The target is SdhE from Acetobacteraceae, an assembly factor that helps attach FAD to succinate dehydrogenase. The site considered here spans helices and loops and mixes acidic, basic and nonpolar side chains.

Target sequence: MPPVTIPDEAPGDAETLPPRQRRMLFRALHRGTKECDLMLGGFVRRNIADFSGPELAELERILEMPDVDLTDWLSGRRPVPEEARGPLLDRIISAAGEPGSGMPDEIR

The binder is an antibody Fv, with the starting sequences: VH: EVKLVESGGGLVQPGGSRKLSCAASGFKVYQHRMAWVRQAPGKGPEWVAFIRAESTETYYADTVTGRFTISRENAKNTLYLEMSSLRSEDTAMYYCARARGILGQGPYMSYWGQGTSVTVSS VL: DVVMTQTPLSLPVSLGDQASISCRSSQSPGDDESEPVLHWYLQKPGQSPKLLIYKVSNRFSGVPDRFSGSGSGTDFTLKISRVEAEDLGVYFCSQSLGYTTTFGGGTKLEIK

The two are predicted to dock like this:
């Protein structure tokens, strides 16, 4: 498997992700809708090399959530229920609201 | 092209305050570690603060903790350093930088601005 | 705090010479699992520092291959195989383990 580089790293500075993180990144990038791939997948691609153990654990839970729920929460169409909230999901939602987050303006 | 332009320096009395700005272009400040580094005349650089990419988490050197605050304004693509309780030893050229680094690491600076000078003198 | 000690403080050279600059850290900037987080910068006269080498031996974008870094443990070296006029300035090493970054005091590369 070719090395997965995080954005802005020089080619010689790219971190080779461990197999677990590579699988998680693949799952985040391939949700099956453009909205979710861009919002969730983009965030994970940019940041997964910097995730702590608790953040990786929360990401595993996020990756098991339904695409419709994730898309609605990340786009702001529905509020996040308390039982789904967590520090990482909050970061992803905040990032999804920023210009240049990977989400095209026409989708928002 | 990555570009960083600092402003807001100048002469300040001891105990005073100053807010530095760093206007960035060619990239989105929010998506990167961003740092402030200072350099006193004739000395090596000293890292001051950094803010984690796509996060609100901030980190400070012991020499400035409690006195300085790093922040960013994403809509203006601008990084800030609010400095208070300034001392003569804070006199330096202050650089804004785009940084690299991952979990367990401090920043290393891949792109630097030209700097803005702060002089703390009575 | 990790103290970075550079030698020599000043290194006079002739153009075309090889130059070697040493950096010693008071604690190893690495762990068992990764390359040490030891970096090199060049500050040319009147300019801000610029990254040359990161994580011991990796050249940053646009840095010529006459620059090379090496070392392990607490001892690190930057070599310039054939010094050119554009290489003159002050070189700083730094380390970035543990959510902090510290720099050496610098080595001035200058013409004899």
């Amino acid at each position: 498997m070719p090395p997965v580089t995080i954005p802005d790293e020089a080619p010689g500075d790219a971190e080779t992700l461990p197999p677990r993180q590579r699988r998680m990144l693949f799952r985040a990038l391939h949700r099956g809708t453009k909205e979710c791939d861009l919002m969730l997948g983009g965030f994970v691609r940019r940041n997964i090399a910097d995730f702590s153990g608790p953040e990786l654990a929360e990401l595993e839970r996020i990756l098991e959530m339904p695409d419709v729920d994730l898309t609605d929460w990340l786009s702001g169409r529905r509020p996040v229920p308390e039982e789904a909230r967590g520090p990482l999901l909050d970061r992803i939602i905040s990032a999804a609201g920023e210009p240049g987050s990977g989400m095209p303006d026409e989708i928002r | 092209e990555v570009k960083l332009v600092e402003s807001g320096g100048g002469l300040v009395q001891p105990g005073g305050s100053r807010k530095l700005s760093c206007a960035a272009s060619g990239f989105k400040v929010y998506q990167h570690r961003m740092a402030w580094v200072r350099q006193a005349p004739g000395k090596g650089p000293e890292w001051v603060a950094f803010i984690r990419a796509e996060s609100t988490e901030t980190y400070y050197a012991d020499t400035v903790t409690g006195r300085f605050t790093i922040s960013r304004e994403n809509a203006k693509n601008t990084l800030y350093l609010e400095m208070s309780s300034l001392r003569s030893e804070d006199t330096a050229m202050y650089y804004c930088a785009r940084a690299r680094g991952i979990l367990g690491q401090g920043p290393y600076m891949s792109y630097w601005g030209q700097g803005t000078s702060v002089t703390v003198s009575s | 705090d990790v103290v970075m000690t550079q030698t020599p403080l000043s290194l006079p050279v002739s153009l075309g010479d090889q130059a070697s600059i040493s950096c010693r850290s008071s604690q190893s900037p690495g762990d068992d699992e990764s390359e040490p987080v030891l970096h090199w910068y060049l500050q040319k006269p009147g300019q801000s520092p610029k990254l040359l080498i990161y994580k011991v031996s990796n050249r940053f974008s646009g840095v010529p291959d006459r620059f090379s870094g090496s070392g392990s443990g607490t001892d690190f070296t930057l070599k310039i195989s054939r010094v050119e006029a554009e290489d003159l300035g002050v070189y700083f090493c730094s380390q970035s383990l543990g959510y902090t970054t510290t720099f050496g005091g610098g080595t001035k590369l200058e013409i004899k």

Residues are numbered sequentially along each chain, not by an antibody convention. Every structure and outcome here is a computed prediction, and none is a laboratory measurement.

## Mutant 1: heavy-chain 54 and 100

With leucine in place of heavy-chain Glu54 and tyrosine in place of heavy-chain Arg100, the binder is predicted to bind far less readily. No reliable pose emerges. Glu54, in CDR-H2, normally forms a salt bridge with target Arg46, hydrogen-bonds to Asn47 and packs against Phe43. Leucine cannot make those polar contacts. Arg100's hydrogen bond to the target Asp8 backbone is also at stake, so either substitution may contribute.

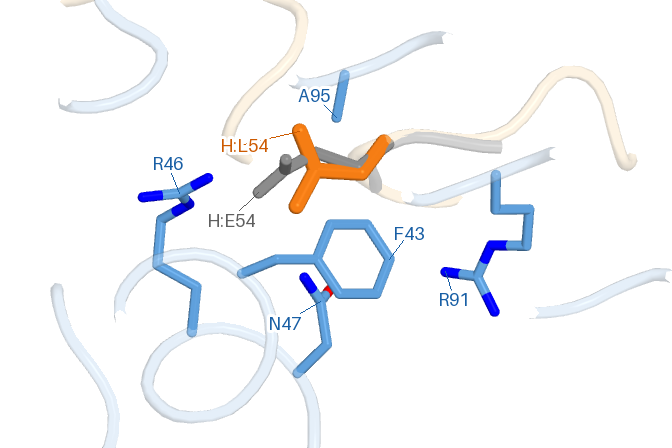
Leucine in place of heavy-chain Glu54, overlaid on the earlier pose near target Phe43, Arg46 and Asn47, with the old side chain gray, the new orange and target residues blue. These views use one predicted model apiece and draw its polar contacts as dashes; the text goes by what most predictions agree on, which may be fewer bonds.

## Mutant 2: heavy-chain 102

For serine in place of heavy-chain Ile102, the computed verdict is neutral. This CDR-H3 position gives up its packing against target Ala49, while neighboring Leu103 gains a backbone hydrogen bond there and packs on target Phe51, perhaps compensating. The starting design is retained.

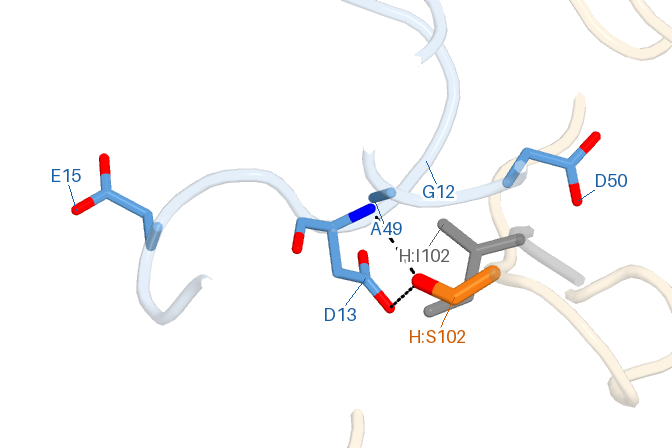
Serine in place of heavy-chain Ile102, near target Ala49 and Asp50.

## Mutant 3: light-chain 33

Carrying aspartate in place of light-chain Glu33, the modelled complex appears about as stable as the best design so far. Neither acid makes a lasting target contact from CDR-L1, and the substitution is not kept.

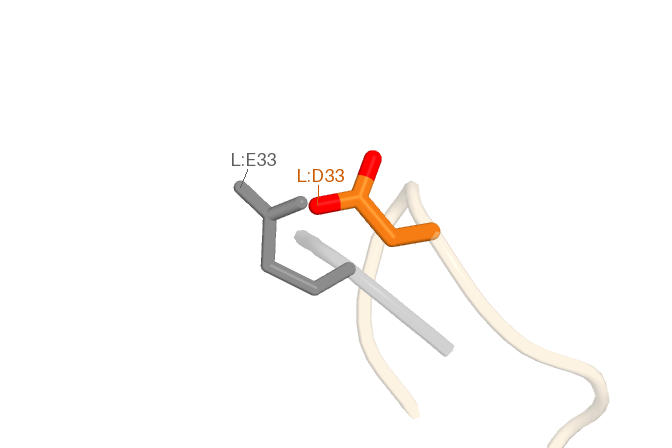
Aspartate in place of light-chain Glu33, with no target residue close enough to draw.

## Mutant 4: heavy-chain 108

Phenylalanine in place of heavy-chain Tyr108 gives a predicted interface likely equal to that of the best design so far. The tyrosine only grazes target Glu9 and Asp13, so its hydroxyl seems dispensable in this setting. Tyr108 stays.

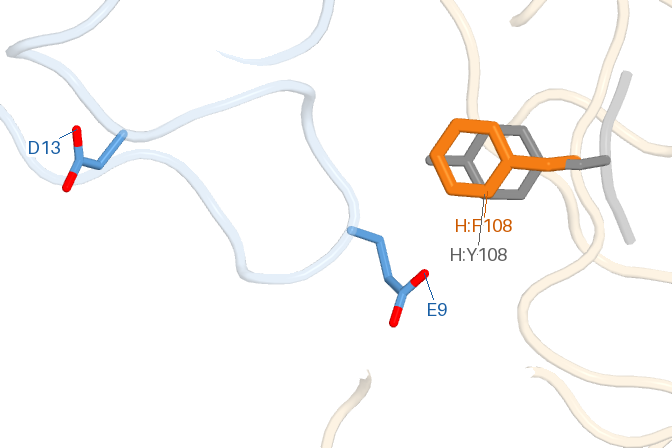
Phenylalanine in place of heavy-chain Tyr108, with target Glu9 and Asp13.

## Mutant 5: heavy-chain 31, 53 and 54, light-chain 54

With asparagine, glutamine and threonine in place of heavy-chain Gln31, Ala53 and Glu54, and histidine in place of light-chain Tyr54, the binder is expected to bind far less readily. The model finds no dependable pose. Gln31 and Glu54 both contact target Arg46, and Ala53 bonds through its backbone to target Arg91. Losing the glutamate's charge is plausibly costly, though four simultaneous changes obscure the cause.

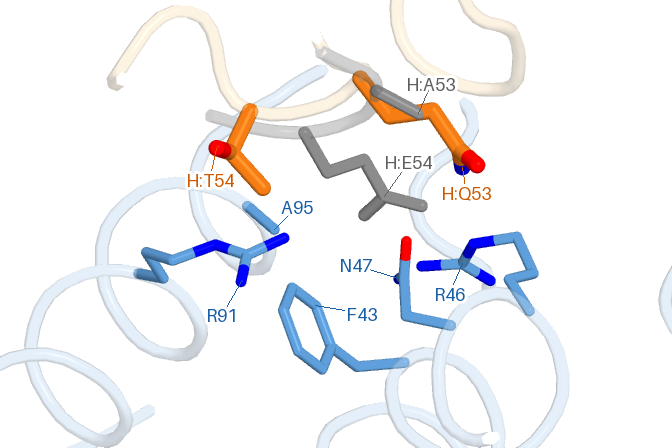
Threonine and glutamine in place of heavy-chain Glu54 and Ala53, overlaid on the earlier pose near target Arg46 and Arg91.

## Mutant 6: heavy-chain 55, 100, 103 and 108

For aspartate, phenylalanine, alanine and methionine in place of heavy-chain Ser55, Arg100, Leu103 and Tyr108, the computed verdict is unfavorable. Asp55 gains a salt bridge to target Arg91 but lies near the like-charged target Glu55. Ala103 lacks leucine's packing on target Asp50 and Ser52. The pose shifts, and heavy-chain Arg52 loses its salt bridge to Asp50. These losses may outweigh the new ion pair.

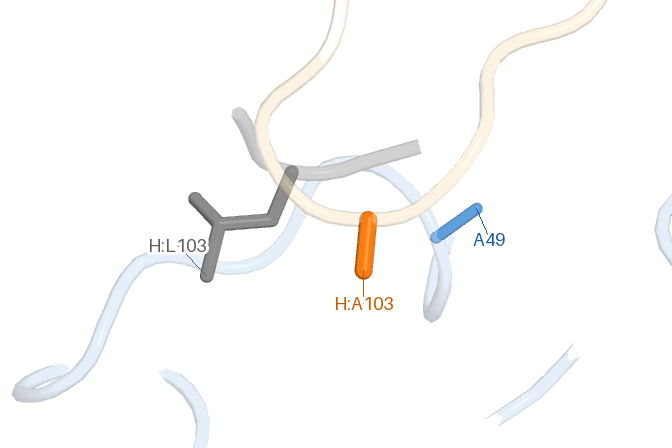
Alanine in place of heavy-chain Leu103 near target Ala49, with the old binder overlaid on the new pose.

## Mutant 7: heavy-chain 52

Carrying glycine in place of heavy-chain Arg52, the modelled complex appears far less stable than the best design so far. No convincing pose remains. The arginine reaches from CDR-H2 to pair with target Asp50 and Glu55 and hydrogen-bond to the Asp50 backbone. Glycine offers none of this, which suggests that the long, positive side chain anchors the interface despite lying near target Arg91.

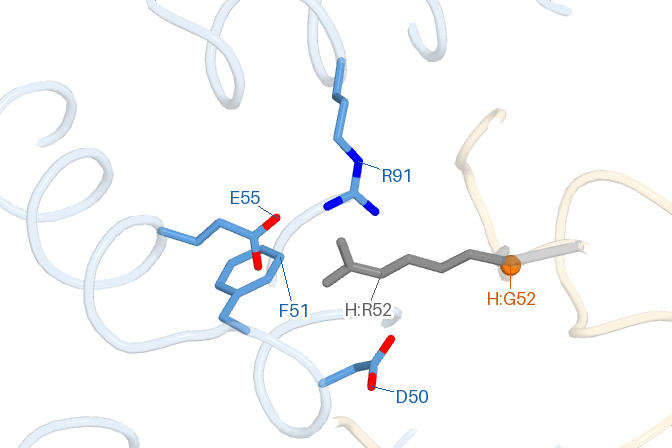
Glycine in place of heavy-chain Arg52, overlaid on the earlier pose near target Asp50, Glu55 and Arg91.

## Mutant 8: heavy-chain 28, 33, 100 and 102

Isoleucine in place of heavy-chain Lys28, lysines in place of heavy-chain Arg33 and Arg100, and serine in place of heavy-chain Ile102 give a predicted interface likely better than that of the best design so far. Ile28 packs against target Gly100, whereas lysine only brushed Pro99. The new lysines remain positive near target aspartates, but lose Arg33's salt bridge to Asp50 and Arg100's bond to Asp8. Ser102 was neutral alone, and the contacts do not fully explain the gain. All four substitutions are carried forward.

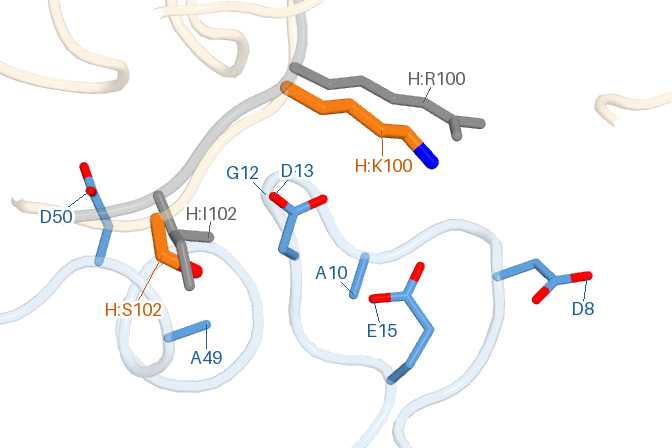
Lysine and serine in place of heavy-chain Arg100 and Ile102, near target Asp8, Asp13, Ala49 and Asp50.

## Mutant 9: heavy-chain 55 and light-chain 55

With glutamine in place of heavy-chain Ser55 and histidine in place of light-chain Lys55, the binder is predicted to bind far less readily. Gln55 packs against target Arg91, but the pose moves, breaking the heavy-chain Arg52 salt bridge to target Glu55 and the Ala53 bond to Arg91. Histidine, shorter and mostly uncharged, loses lysine's salt bridge to target Glu15. Either change could be responsible.

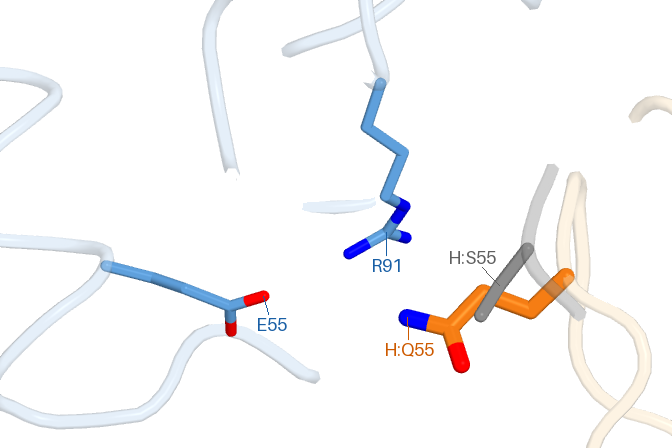
Glutamine in place of heavy-chain Ser55, with target Glu55 and Arg91.

## Mutant 10: heavy-chain 28 and 33

For leucine in place of heavy-chain Ile28 and histidine in place of heavy-chain Lys33, the computed verdict is strongly unfavorable. The model cannot place the binder with confidence. Ile28 had packed on target Gly100, and Lys33 had lightly touched target Asp50. Removing a positive charge near that acid may matter, but such modest contacts hardly explain so large a loss.

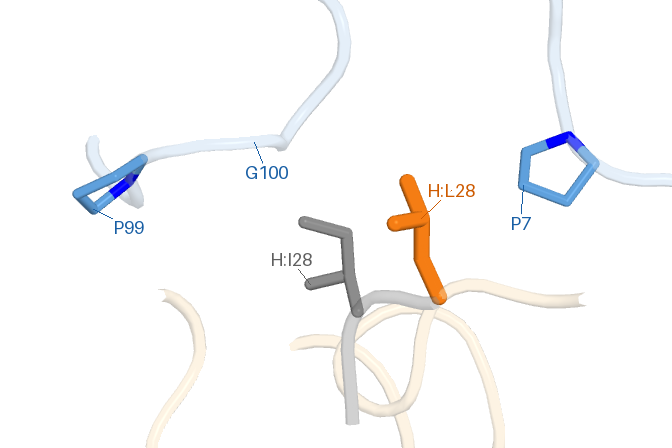
Leucine in place of heavy-chain Ile28, near target Pro7, Pro99 and Gly100.

## Mutant 11: heavy-chain 30 and light-chain 54

Carrying methionine in place of heavy-chain Tyr30 and histidine in place of light-chain Tyr54, the modelled complex appears more stable than the best design so far. Met30, in CDR-H1, keeps the packing on target Ala95 and Glu98 and adds Ser101, which heavy-chain Ile28 and Gln31 now also contact. A flexible side chain may fit this loop better than a ring. The light-chain framework position has no steady contact before or after, though its contribution cannot be excluded. Both substitutions are kept.

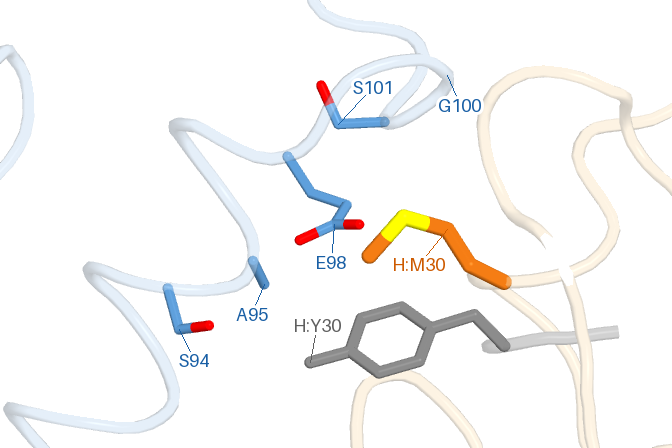
Methionine in place of heavy-chain Tyr30, near target Ala95, Glu98 and Ser101.

## Mutant 12: heavy-chain 31, 101 and 108, light-chain 60

Aspartate, tyrosine and glutamine in place of heavy-chain Gln31, Gly101 and Tyr108, with leucine in place of light-chain Phe60, give a predicted interface likely far worse than that of the best design so far. Asp31 forms salt bridges with target Arg46 and Arg108, and Tyr101 packs on target Arg46, Asn47, Ala49 and Asp50. However, heavy-chain residues 28, 30 and 31 all lose target Ser101, and Leu103 no longer packs on Asp50. The new contacts may come at the expense of better ones.

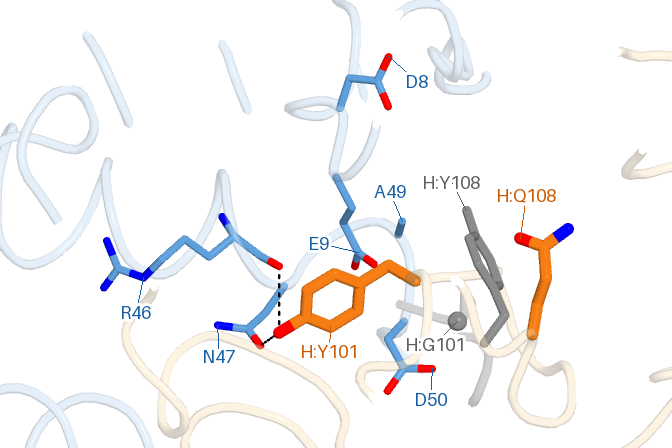
Tyrosine and glutamine in place of heavy-chain Gly101 and Tyr108, with target Glu9, Arg46, Asn47 and Asp50.

## Mutant 13: heavy-chain 54 and light-chain 54

With threonine in place of heavy-chain Glu54 and tyrosine in place of light-chain His54, the binder is expected to bind far less readily. No trustworthy pose is found. Earlier designs docked well with this tyrosine, so suspicion falls on threonine, which is short and cannot form a salt bridge with target Arg46.

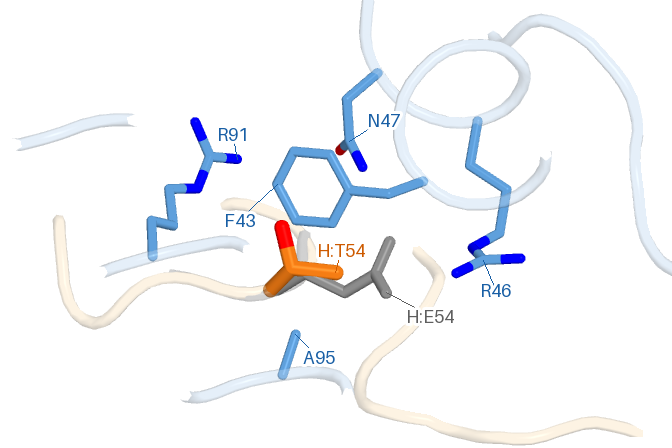
Threonine in place of heavy-chain Glu54, overlaid on the earlier pose near target Phe43, Arg46 and Asn47.

## Mutant 14: heavy-chain 54, 101, 103 and 111

For aspartate in place of heavy-chain Glu54, arginines in place of heavy-chain Gly101 and Leu103, and serine in place of heavy-chain Tyr111, the computed verdict is strongly unfavorable. The pose becomes uncertain. Aspartate keeps the charge but may fall short of target Arg46 and Asn47, while two arginines could crowd CDR-H3 near target Asp50. These effects cannot be separated.

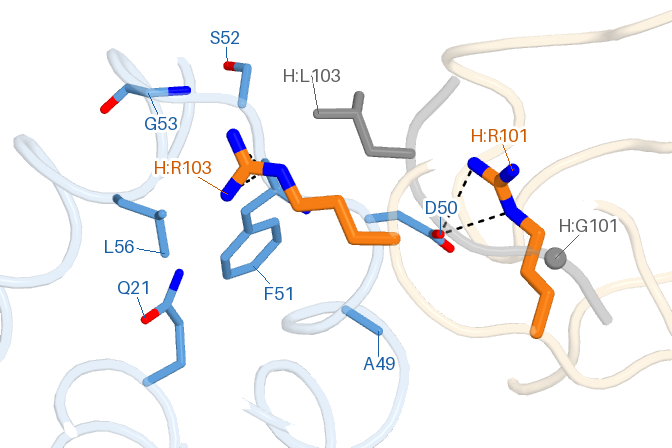
Arginines in place of heavy-chain Gly101 and Leu103, near target Ala49, Asp50, Phe51 and Ser52.

## Mutant 15: heavy-chain 52

Carrying aspartate in place of heavy-chain Arg52, the modelled complex appears far less stable than the best design so far. No reliable pose results. Like glycine, aspartate cannot supply the salt bridges to target Asp50 and Glu55, and it probably repels both acids as well.

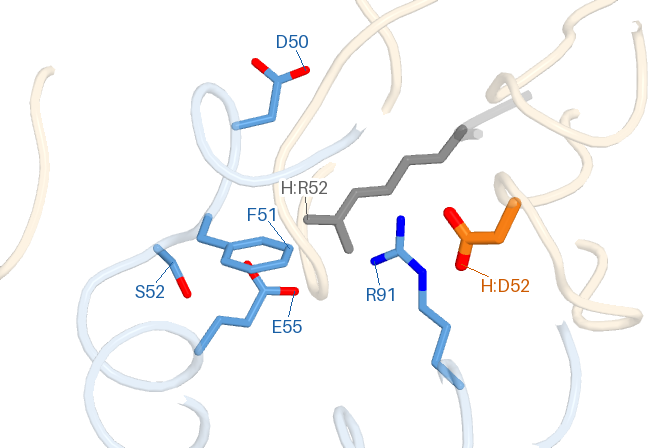
Aspartate in place of heavy-chain Arg52, near target Asp50, Glu55 and Arg91.

## Mutant 16: heavy-chain 103

Asparagine in place of heavy-chain Leu103 gives a predicted interface likely better than that of the best design so far. Similar in size to leucine, it preserves the packing on target Asp50, Phe51 and Ser52. A backbone bond to target Ala49 disappears, but the amide adds a hydrogen bond to the Asp50 backbone, which plausibly explains the gain. The substitution is kept.

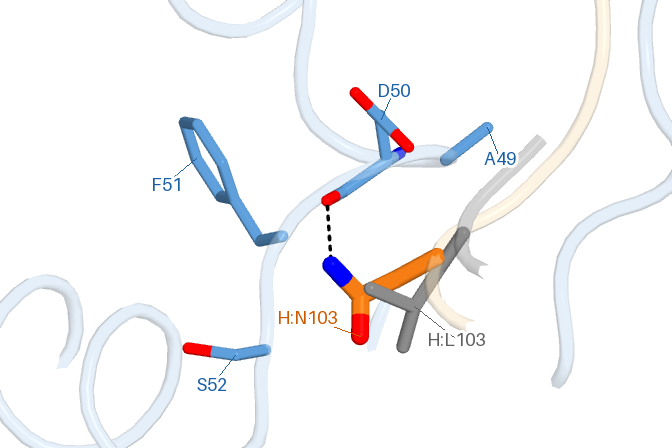
Asparagine in place of heavy-chain Leu103, with target Ala49, Asp50, Phe51 and Ser52.

## What the target asks of a binder

Mutant 16 is the best design overall, predicted to be far better than the start. It carries heavy-chain Ile28, Met30, Lys33, Lys100, Ser102 and Asn103, and light-chain His54.

Final sequences: VH: EVKLVESGGGLVQPGGSRKLSCAASGFIVMQHKMAWVRQAPGKGPEWVAFIRAESTETYYADTVTGRFTISRENAKNTLYLEMSSLRSEDTAMYYCARAKGSNGQGPYMSYWGQGTSVTVSS VL: DVVMTQTPLSLPVSLGDQASISCRSSQSPGDDESEPVLHWYLQKPGQSPKLLIHKVSNRFSGVPDRFSGSGSGTDFTLKISRVEAEDLGVYFCSQSLGYTTTFGGGTKLEIK

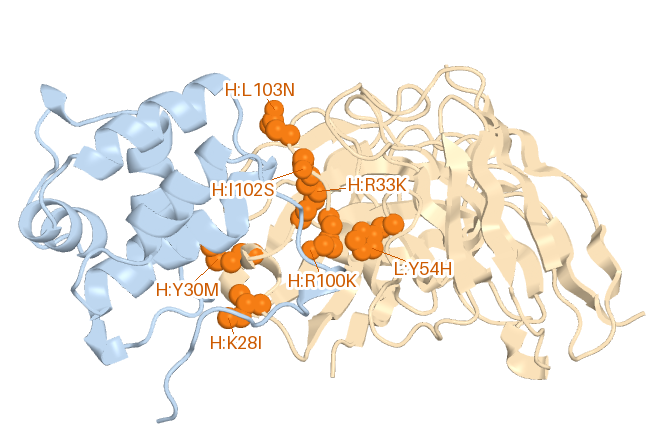
The final complex, with the target pale blue, the binder pale orange and side chains that differ from the start as orange spheres.

The predictions favor a pair of opposite charges in CDR-H2: heavy-chain Arg52 facing target Asp50 and Glu55, and heavy-chain Glu54 facing target Arg46 and Asn47. The evidence is firmest for Arg52, since Glu54 is never changed alone. At heavy-chain 103, they favor an amide that both packs and hydrogen-bonds to the target backbone.

With less certainty, they favor nonpolar side chains at heavy-chain 28 and 30 against the target surface from Ala95 to Ser101. Positive charges also appear to suit heavy-chain 33 and 100 and light-chain 55, where the final lysines pair with target Asp50, Glu9 and Glu15, respectively.

The predictions argue against removing or reversing the Arg52 charge and against shortening or neutralizing Glu54. Larger side chains at heavy-chain 55 and 101 also call for caution, as they appear only in poorer mutants, even where they add contacts.